The target is elongation factor 1-beta from Methanothrix.

Target sequence: MGDAAVRMKVMPESTDVDLEKLAEDIRKAVPSFARMHAIEQKPIAFGLKALIVVTIMDDKGGRSPDEIEEAVRKLPGVESVEVEEVGLI

Starting nanobody, numbered sequentially along the chain: QVQLVESGGGLVRPGGSLRLSCAASGSSFYLFSTGWYRQAPGKQRELVARINILGRTNYADSVKGRFTISRDNAKNAVYLQMNSLKPEDTAVYYCNAIGVFSKGEDYWGQGTQVTVSS

In silico complex, binder last:
Amino acid sequence: MGDAAVRMKVMPESTDVDLEKLAEDIRKAVPSFARMHAIEQKPIAFGLKALIVVTIMDDKGGRSPDEIEEAVRKLPGVESVEVEEVGLI
Amino acid sequence: QVQLVESGGGLVRPGGSLRLSCAASGSSFYLFSTGWYRQAPGKQRELVARINILGRTNYADSVKGRFTISRDNAKNAVYLQMNSLKPEDTAVYYCNAIGVFSKGEDYWGQGTQVTVSS
């Protein structure tokens, strides 16, 4: 009981980044203590789009959203990752 | 911003069935816990069924085994299948959505009337 949703904004390095490929890489990179719920593209500016990533994790399992963020930050083509909000389910 | 519109209500005899639909408009419906409430004349609005973003369901004792809630995120819809209807199920049924984010913002539809009578 105590699941949390974690929403992250992932900024690609440039408009040249293949966002569908990046989305697939993100799905594979989510640590095993969490699971993918959804990924959406969100226009930012000047043709650049962010990926809005929502994952689910146990809010009392002793793990942190930071671990998910770091796994995604290491992927090729990622400029930045920011946890925007954590919501209890 | 979410707008909710219910449909499927009507007059039905005891023992009959109805299927309520709730159409949601707006982005990110998959991030809302959704459900059905009902209010009979002179009574307080009460929970009937809820389904969260993970698909876990919760039912009022009075409807367990007779009603089934479901959701279809691709269609932005929530459904309530109501079987074995009884006169005491007569009420206005409201669709509700509560966001997991945005401080739990709470949205309601306008309601659809269900009348179970001979």

Nothing here comes from a measurement; every structure and every effect on binding is a prediction.

The first design changes the binder's Ser33 to Ile in CDR1, Ile53 to Leu and Leu54 to Ile in CDR2, and Gly99 to Tyr in CDR3. Ser33 and Gly99 have no lasting contacts, Ile53 rests against the target's His37 and Ile89, and Leu54 against its Asp3, Ile56 and Ile89. In the prediction, the substitutions seem to enhance affinity, and all are carried forward. Ile33 reaches the target's Ile89, and Tyr99 hydrogen-bonds to its Arg7. Leu53 keeps the old contacts, Ile54 loses only Asp3, and the binder's Val100 shifts from the target's Gly87 to Ile89. Gathering nonpolar side chains around Ile89 may help, though no single substitution can be credited.

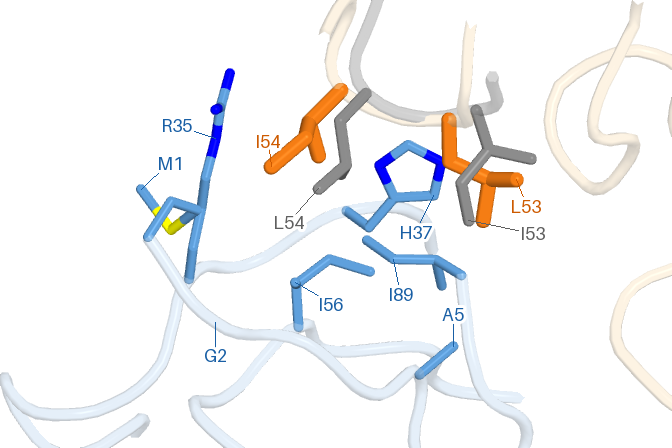
Leu54 to Ile and Ile53 to Leu near the target's His37, Ile56 and Ile89, with old side chains gray, new ones orange and target residues blue. The close-ups each come from a single predicted structure, whose polar contacts are dashed; the discussion ignores those that don't recur across predictions.

The next design changes Ile33, which touches the target's Ile89, to Trp. The substitution is predicted to be strongly unfavorable for binding. Trp33 still touches Ile89, so the contacts do not explain the loss, though the indole may be too bulky for this spot.

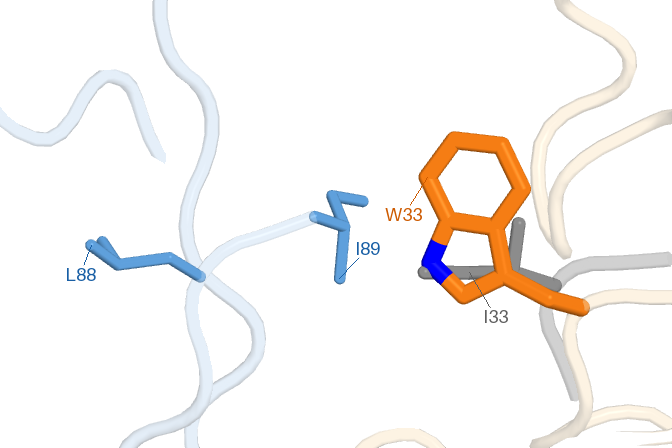
Ile33 to Trp beside the target's Leu88 and Ile89.

Another design combines Tyr30 to Ile, Leu31 to Lys, Tyr99 to Arg and Ser102 to Asn. In CDR1, Tyr30 hydrogen-bonds to the target's Glu40 and, through the backbone, to His37, while Leu31 touches its Val54. In CDR3, Tyr99 bonds to the target's Arg7, and Ser102 has a backbone hydrogen bond to its Glu85. This variant is expected to bind far less tightly than the best design so far. It has no reliable modelled position on the target. Placing a charge against Val54 and another near Arg7 could each be costly.

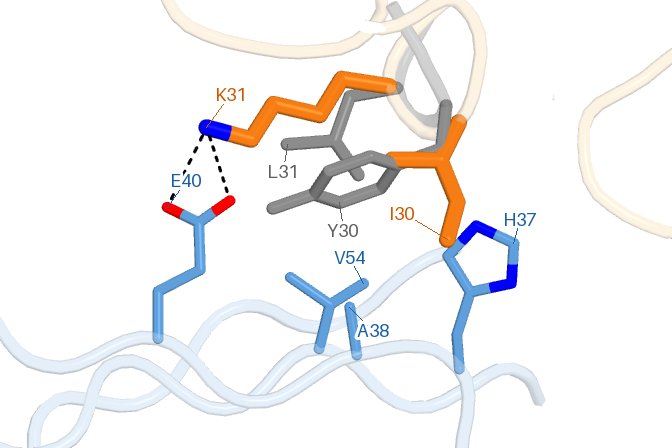
Tyr30 to Ile and Leu31 to Lys with the target's His37, Ala38, Glu40 and Val54.

Leu53 to Ile is then tried with Tyr99 to Arg, Ser102 to Arg and Lys103 to Arg. Leu53 contacts the target's His37 and Ile89, Tyr99 its Arg7 and Ser102 its Glu85, while Lys103 has no regular partner. By the calculation, the combination probably impairs binding. Ile53 and Arg102 preserve the earlier contacts and Arg103 adds none, but Arg99 loses the hydrogen bond. That is a plausible cause, since one arginine is a poor partner for another.

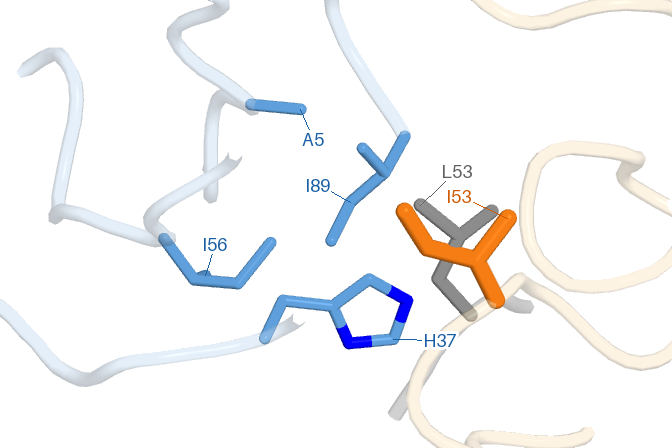
Leu53 to Ile among the target's Ala5, His37, Ile56 and Ile89.

A further design makes Leu31 to Lys, Leu53 to Met, Ile54 to Arg and Arg56 to His. The old aliphatic side chains cover the target's Val54, His37, Ile56 and Ile89, and Arg56 touches its Met1 and forms a salt bridge with Asp3. The substitutions seem to diminish predicted affinity sharply. No dependable complex emerges, perhaps because charged groups now face nonpolar surface and the arginine that paired with Asp3 is gone.

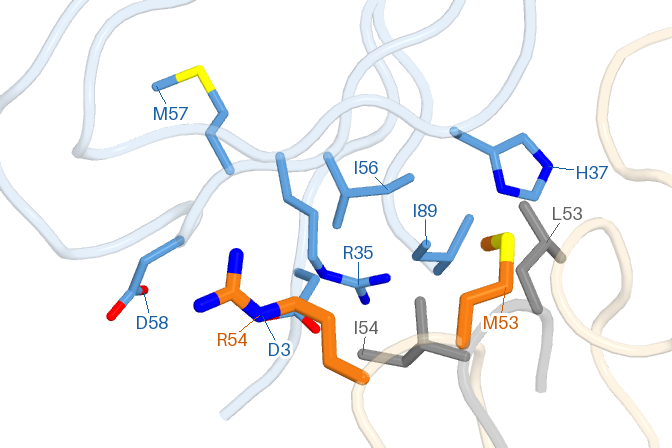
Ile54 to Arg and Leu53 to Met near the target's Asp3, Arg35, His37, Ile56 and Ile89.

The following design changes Leu53 to Asp and Ile54 to Phe. Both old residues touch the target's Ile89, with Leu53 also meeting His37 and Ile54 meeting Ile56. The pair is computed to be highly unfavorable for binding. The binder's placement becomes uncertain. Burying a carboxylate costs it its water, and the phenyl ring may crowd its neighbors; either could be responsible.

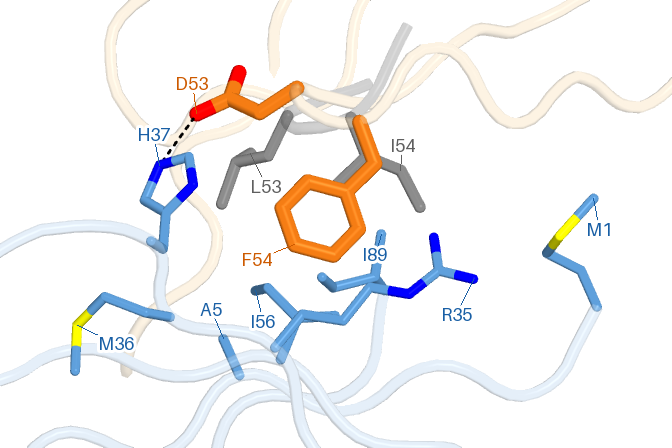
Ile54 to Phe and Leu53 to Asp near the target's Arg35, His37, Ile56 and Ile89.

Leu31, which lies against the target's Val54, is next changed alone to Phe. The Phe31 variant is predicted to bind much more weakly than the best design so far. The model cannot place it with confidence. Because both side chains are hydrophobic, the likely problem is size or shape: a rigid ring may not fit where leucine does.

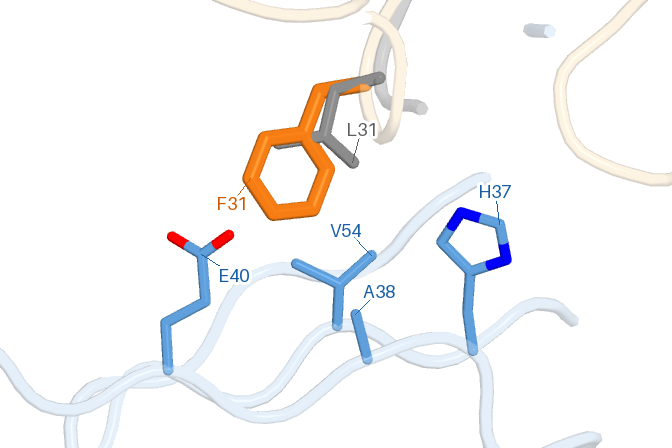
Leu31 to Phe with the target's His37, Ala38, Glu40 and Val54.

The next design brings together Tyr30 to Phe, Ile54 to Val, Tyr99 to Phe and Phe101 to Leu. The tyrosines hydrogen-bond to the target's Glu40 and Arg7, respectively, and Ile54 touches its Ile56 and Ile89. Phe101 spreads over the target's strands at Ala5, Arg7, Val54 and Glu85 to Gly87. In the model, this set probably impairs binding severely. No trustworthy arrangement is found. Each substitution removes a hydroxyl or some nonpolar surface, and these losses may add up.

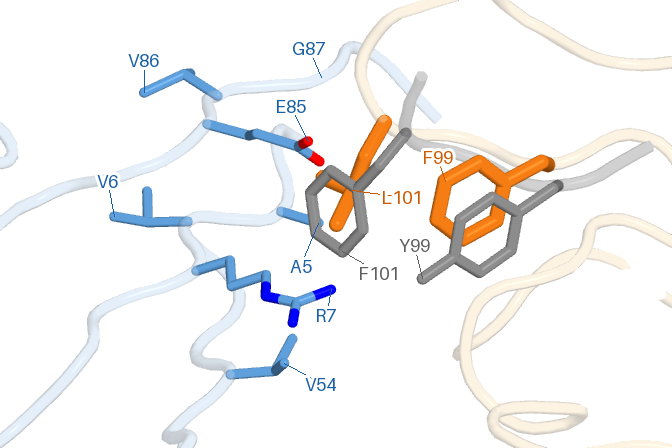
Phe101 to Leu and Tyr99 to Phe by the target's Ala5, Arg7, Val54, Glu85 and Gly87.

In CDR1, another design changes Ser28 to Glu and Tyr30 to Asn. Ser28 has no stable contact, whereas Tyr30 lies along the target's Ala38 and Glu40 and hydrogen-bonds to Glu40 and His37. The substitutions seem to enhance the computed affinity, and both are kept. Asn30 retains only the backbone bond to His37, Glu28 finds no partner, and the binder's Ile54 now reaches the target's Arg35. The tyrosine ring appears dispensable, but the contacts give no clear reason for the gain.

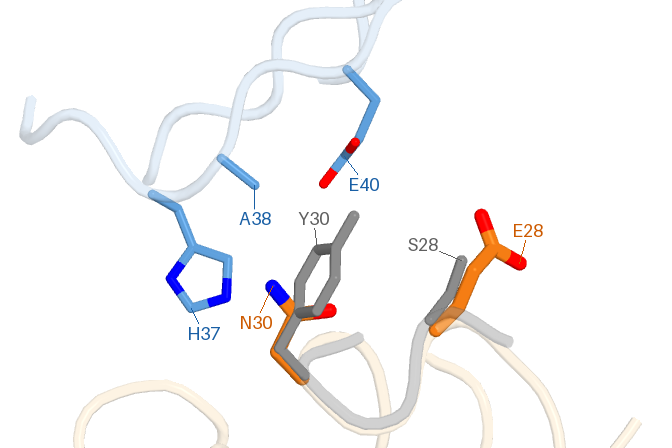
Tyr30 to Asn and Ser28 to Glu with the target's His37, Ala38 and Glu40.

Asn30 to Tyr is then combined with Leu53 to Ser, Arg56 to Asn and Val100 to Ile. Asn30 makes the backbone bond to the target's His37, Arg56 pairs with its Asp3, and Leu53 and Val100 both touch its Ile89. The combination is expected to be very unfavorable for binding. The modelled complex is unreliable. Tyr30 is tolerated in earlier designs, so suspicion falls more on the others, particularly the loss of nonpolar bulk at binder position 53.

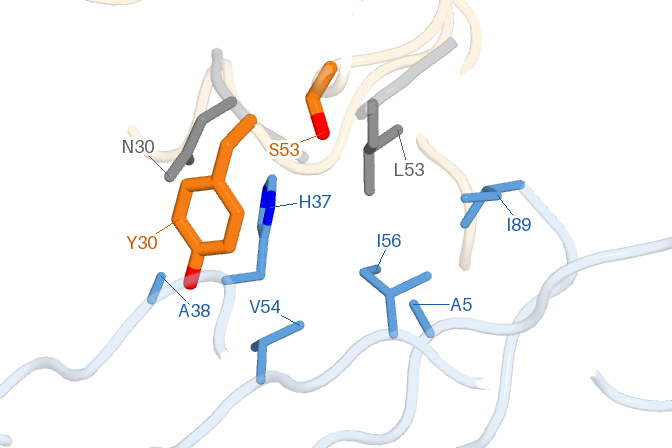
Asn30 to Tyr and Leu53 to Ser, overlaid on the earlier design's pose, near the target's His37, Ala38, Ile56 and Ile89.

The next design changes only Ser102, which has a backbone hydrogen bond to the target's Glu85, to Arg. This variant is predicted to bind more tightly than the best design so far, and replaces it. Arg102 now hydrogen-bonds to the backbone of the target's Leu88. The binder's Val100 gains the target's Ala5, Phe101 loses Val54, and Lys103 settles against Glu85, although near the like charge of Arg7. A long hydrogen-bond donor may help seat CDR3 on this strand. Its presence in an earlier, weaker design suggests that the accompanying substitutions were at fault there.

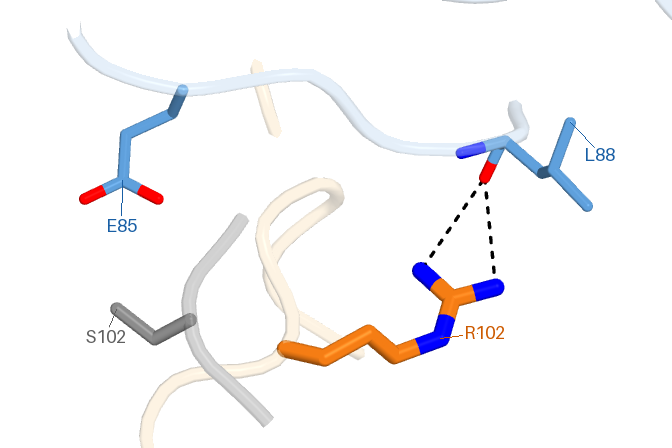
Ser102 to Arg beside the target's Glu85 and Leu88.

Asn58 to Asp in CDR2 and Glu105 to Asp in CDR3 follow, at positions with no persistent target contact. Together they probably make no real difference to predicted binding, and the design is not adopted. Neither aspartate engages the target, which is consistent with so little effect.

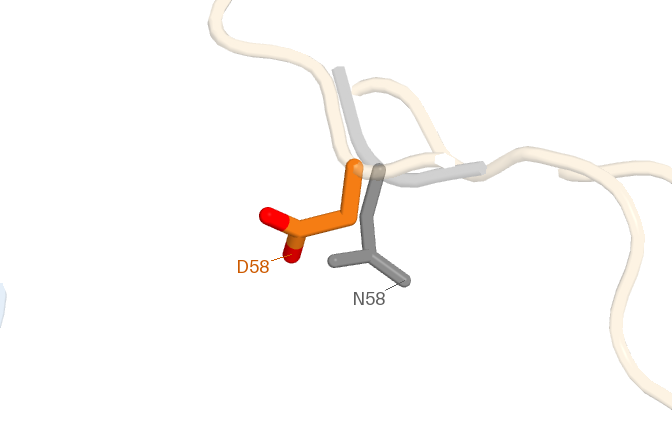
Asn58 to Asp, with no target residue near enough to be shown.

Another design makes Leu53 to Ile, Asn58 to Asp, Tyr99 to Arg and Asp106 to Asn. Leu53 touches the target's His37 and Ile89, and Tyr99 bonds to its Arg7; the others have no regular contacts. The substitutions seem to diminish modelled affinity greatly. Ile53 adds the target's Ile56 and Phe101 regains Val54, but Arg99 has no partner, Val100 leaves Ala5 and Arg102 loses its bond to Leu88. CDR3 may be less well anchored without Tyr99, although Ile53 accompanies Arg99 here as before and could share the blame.

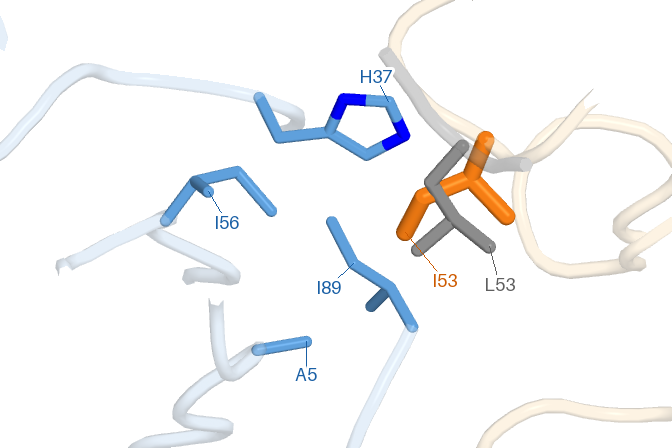
Leu53 to Ile with the target's Ala5, His37, Ile56 and Ile89.

The following design combines Thr34 to Met in CDR1 with Asn58 to Asp, Gly104 to Ser and Asp106 to Asn. None of the old residues is in steady contact with the target. The set is predicted to be favorable for binding and is carried forward. The new residues also stay off the target, but the binder's Glu28 now forms a salt bridge with the target's Arg7, and Lys103 moves away from that arginine. Phe101 gains the target's Val6 and Val54 while leaving Gly87, and Arg102 loses its bond to Leu88. The benefit is presumably indirect, through loop positioning, and cannot be assigned to one substitution.

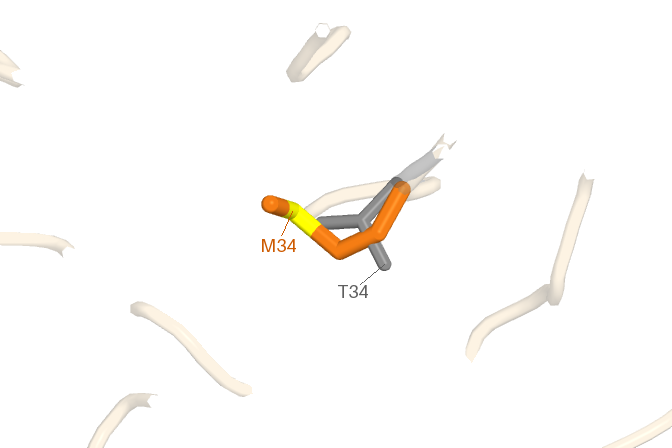
Thr34 to Met, with no target residue within drawing range.

Leu53, in contact with the target's His37 and Ile89, is then changed to Tyr. The Tyr53 variant is expected to bind far less tightly than the best design so far. It yields no convincing bound arrangement, suggesting that a large ring with a polar tip does not fit this site.

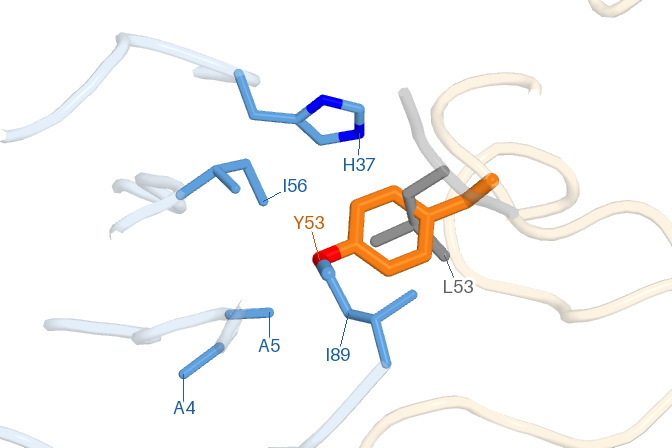
Leu53 to Tyr among the target's Ala5, His37, Ile56 and Ile89.

Another design changes Val100, which touches the target's Ala5, Gly87 and Ile89, to Phe. According to the model, this probably impairs binding. Phe100 keeps those contacts and adds Leu88, and the binder's Glu28 and Asn30 gain contacts around the target's His37 to Glu40. However, the binder's Ile33 and Asn52 lose Ile89, and Leu53 loses His37. The ring may tilt the binder, gaining surface at the expense of a better fit elsewhere.

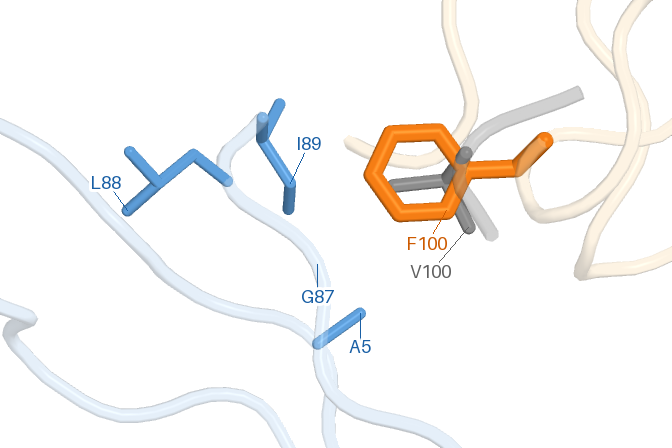
Val100 to Phe by the target's Ala5, Gly87, Leu88 and Ile89.

Leu53 to Met is next paired with Val100 to Ala. Both old residues touch the target's Ile89, with Leu53 also at His37 and Val100 at Ala5 and Gly87. The pair seems to diminish predicted affinity. Met53 keeps the leucine's contacts, while Ala100 only grazes the target's Gly87 to Ile89. An underfilled site at position 100 is the likelier cause, though the methionine may contribute.

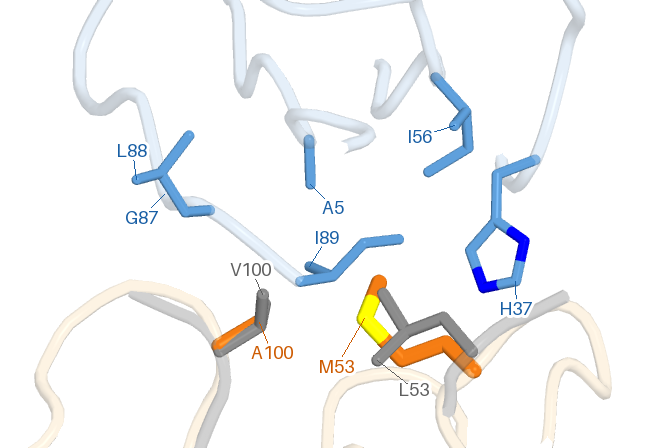
Leu53 to Met and Val100 to Ala near the target's Ala5, His37, Gly87 and Ile89.

A further design changes Leu31, the partner of the target's Val54, to Gly. The substitution is computed to be unfavorable for binding. Gly31 holds no contact. The binder's Glu28 and Asn30 gain the target's Glu40 and Ala38, but Ile33 and Asn52 leave Ile89, and Val100 leaves Ala5. Leucine thus appears both to cover Val54 and to steady the wider interface.

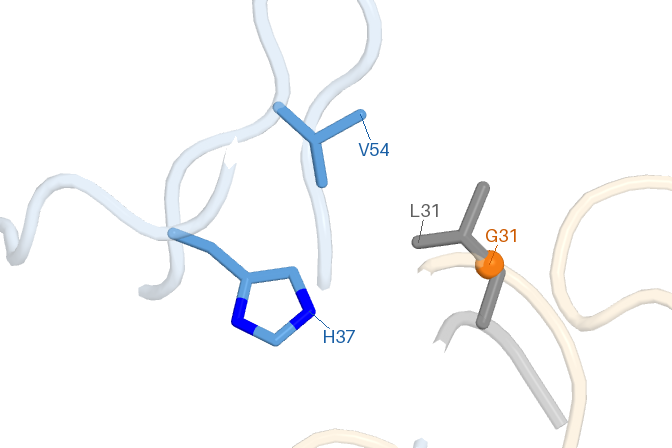
Leu31 to Gly beside the target's His37 and Val54.

The best design overall is the one that introduces Met34, Asp58, Ser104 and Asn106, and it also carries Glu28, Asn30, Ile33, Leu53, Ile54, Tyr99 and Arg102. It is predicted to bind far better than the starting nanobody, with a confidently modelled interface.

Final sequence: QVQLVESGGGLVRPGGSLRLSCAASGSEFNLFIMGWYRQAPGKQRELVARINLIGRTDYADSVKGRFTISRDNAKNAVYLQMNSLKPEDTAVYYCNAIYVFRKSENYWGQGTQVTVSS

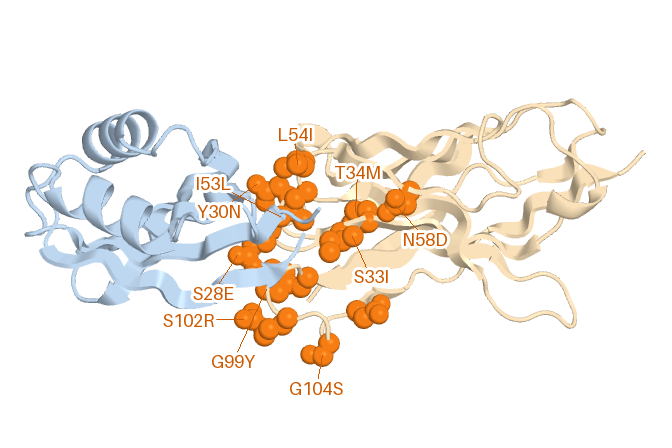
The final complex, with the target pale blue, the binder pale orange and side chains that differ from the start as orange spheres.

The predictions favor a binder that covers this target's strands and surrounds its Ile89 with medium-sized aliphatic side chains. Ile33, Leu53, Ile54 and Val100 do this alongside Asn52, while Leu31 covers the target's Val54 and Phe101 lies across its Ala5 to Arg7, Val54, Glu85 and Val86. Polar groups complete the preferred interface: Tyr99 and Glu28 engage the target's Arg7, and Asn30 makes a backbone bond to His37. Arginine is favored at binder position 102, where it pairs with the target's Glu85 in the final model despite the nearby Arg7, while Lys103 bonds to the backbone of Leu88.

The clearest things to avoid, by these predictions, are aromatic rings at binder positions 31, 33, 53 and 100, and removal of the side chain at 31. Charged or small polar residues in the aliphatic sites, alanine at 100 and arginine at 99 also look unfavorable, although they appear only in combination with other substitutions.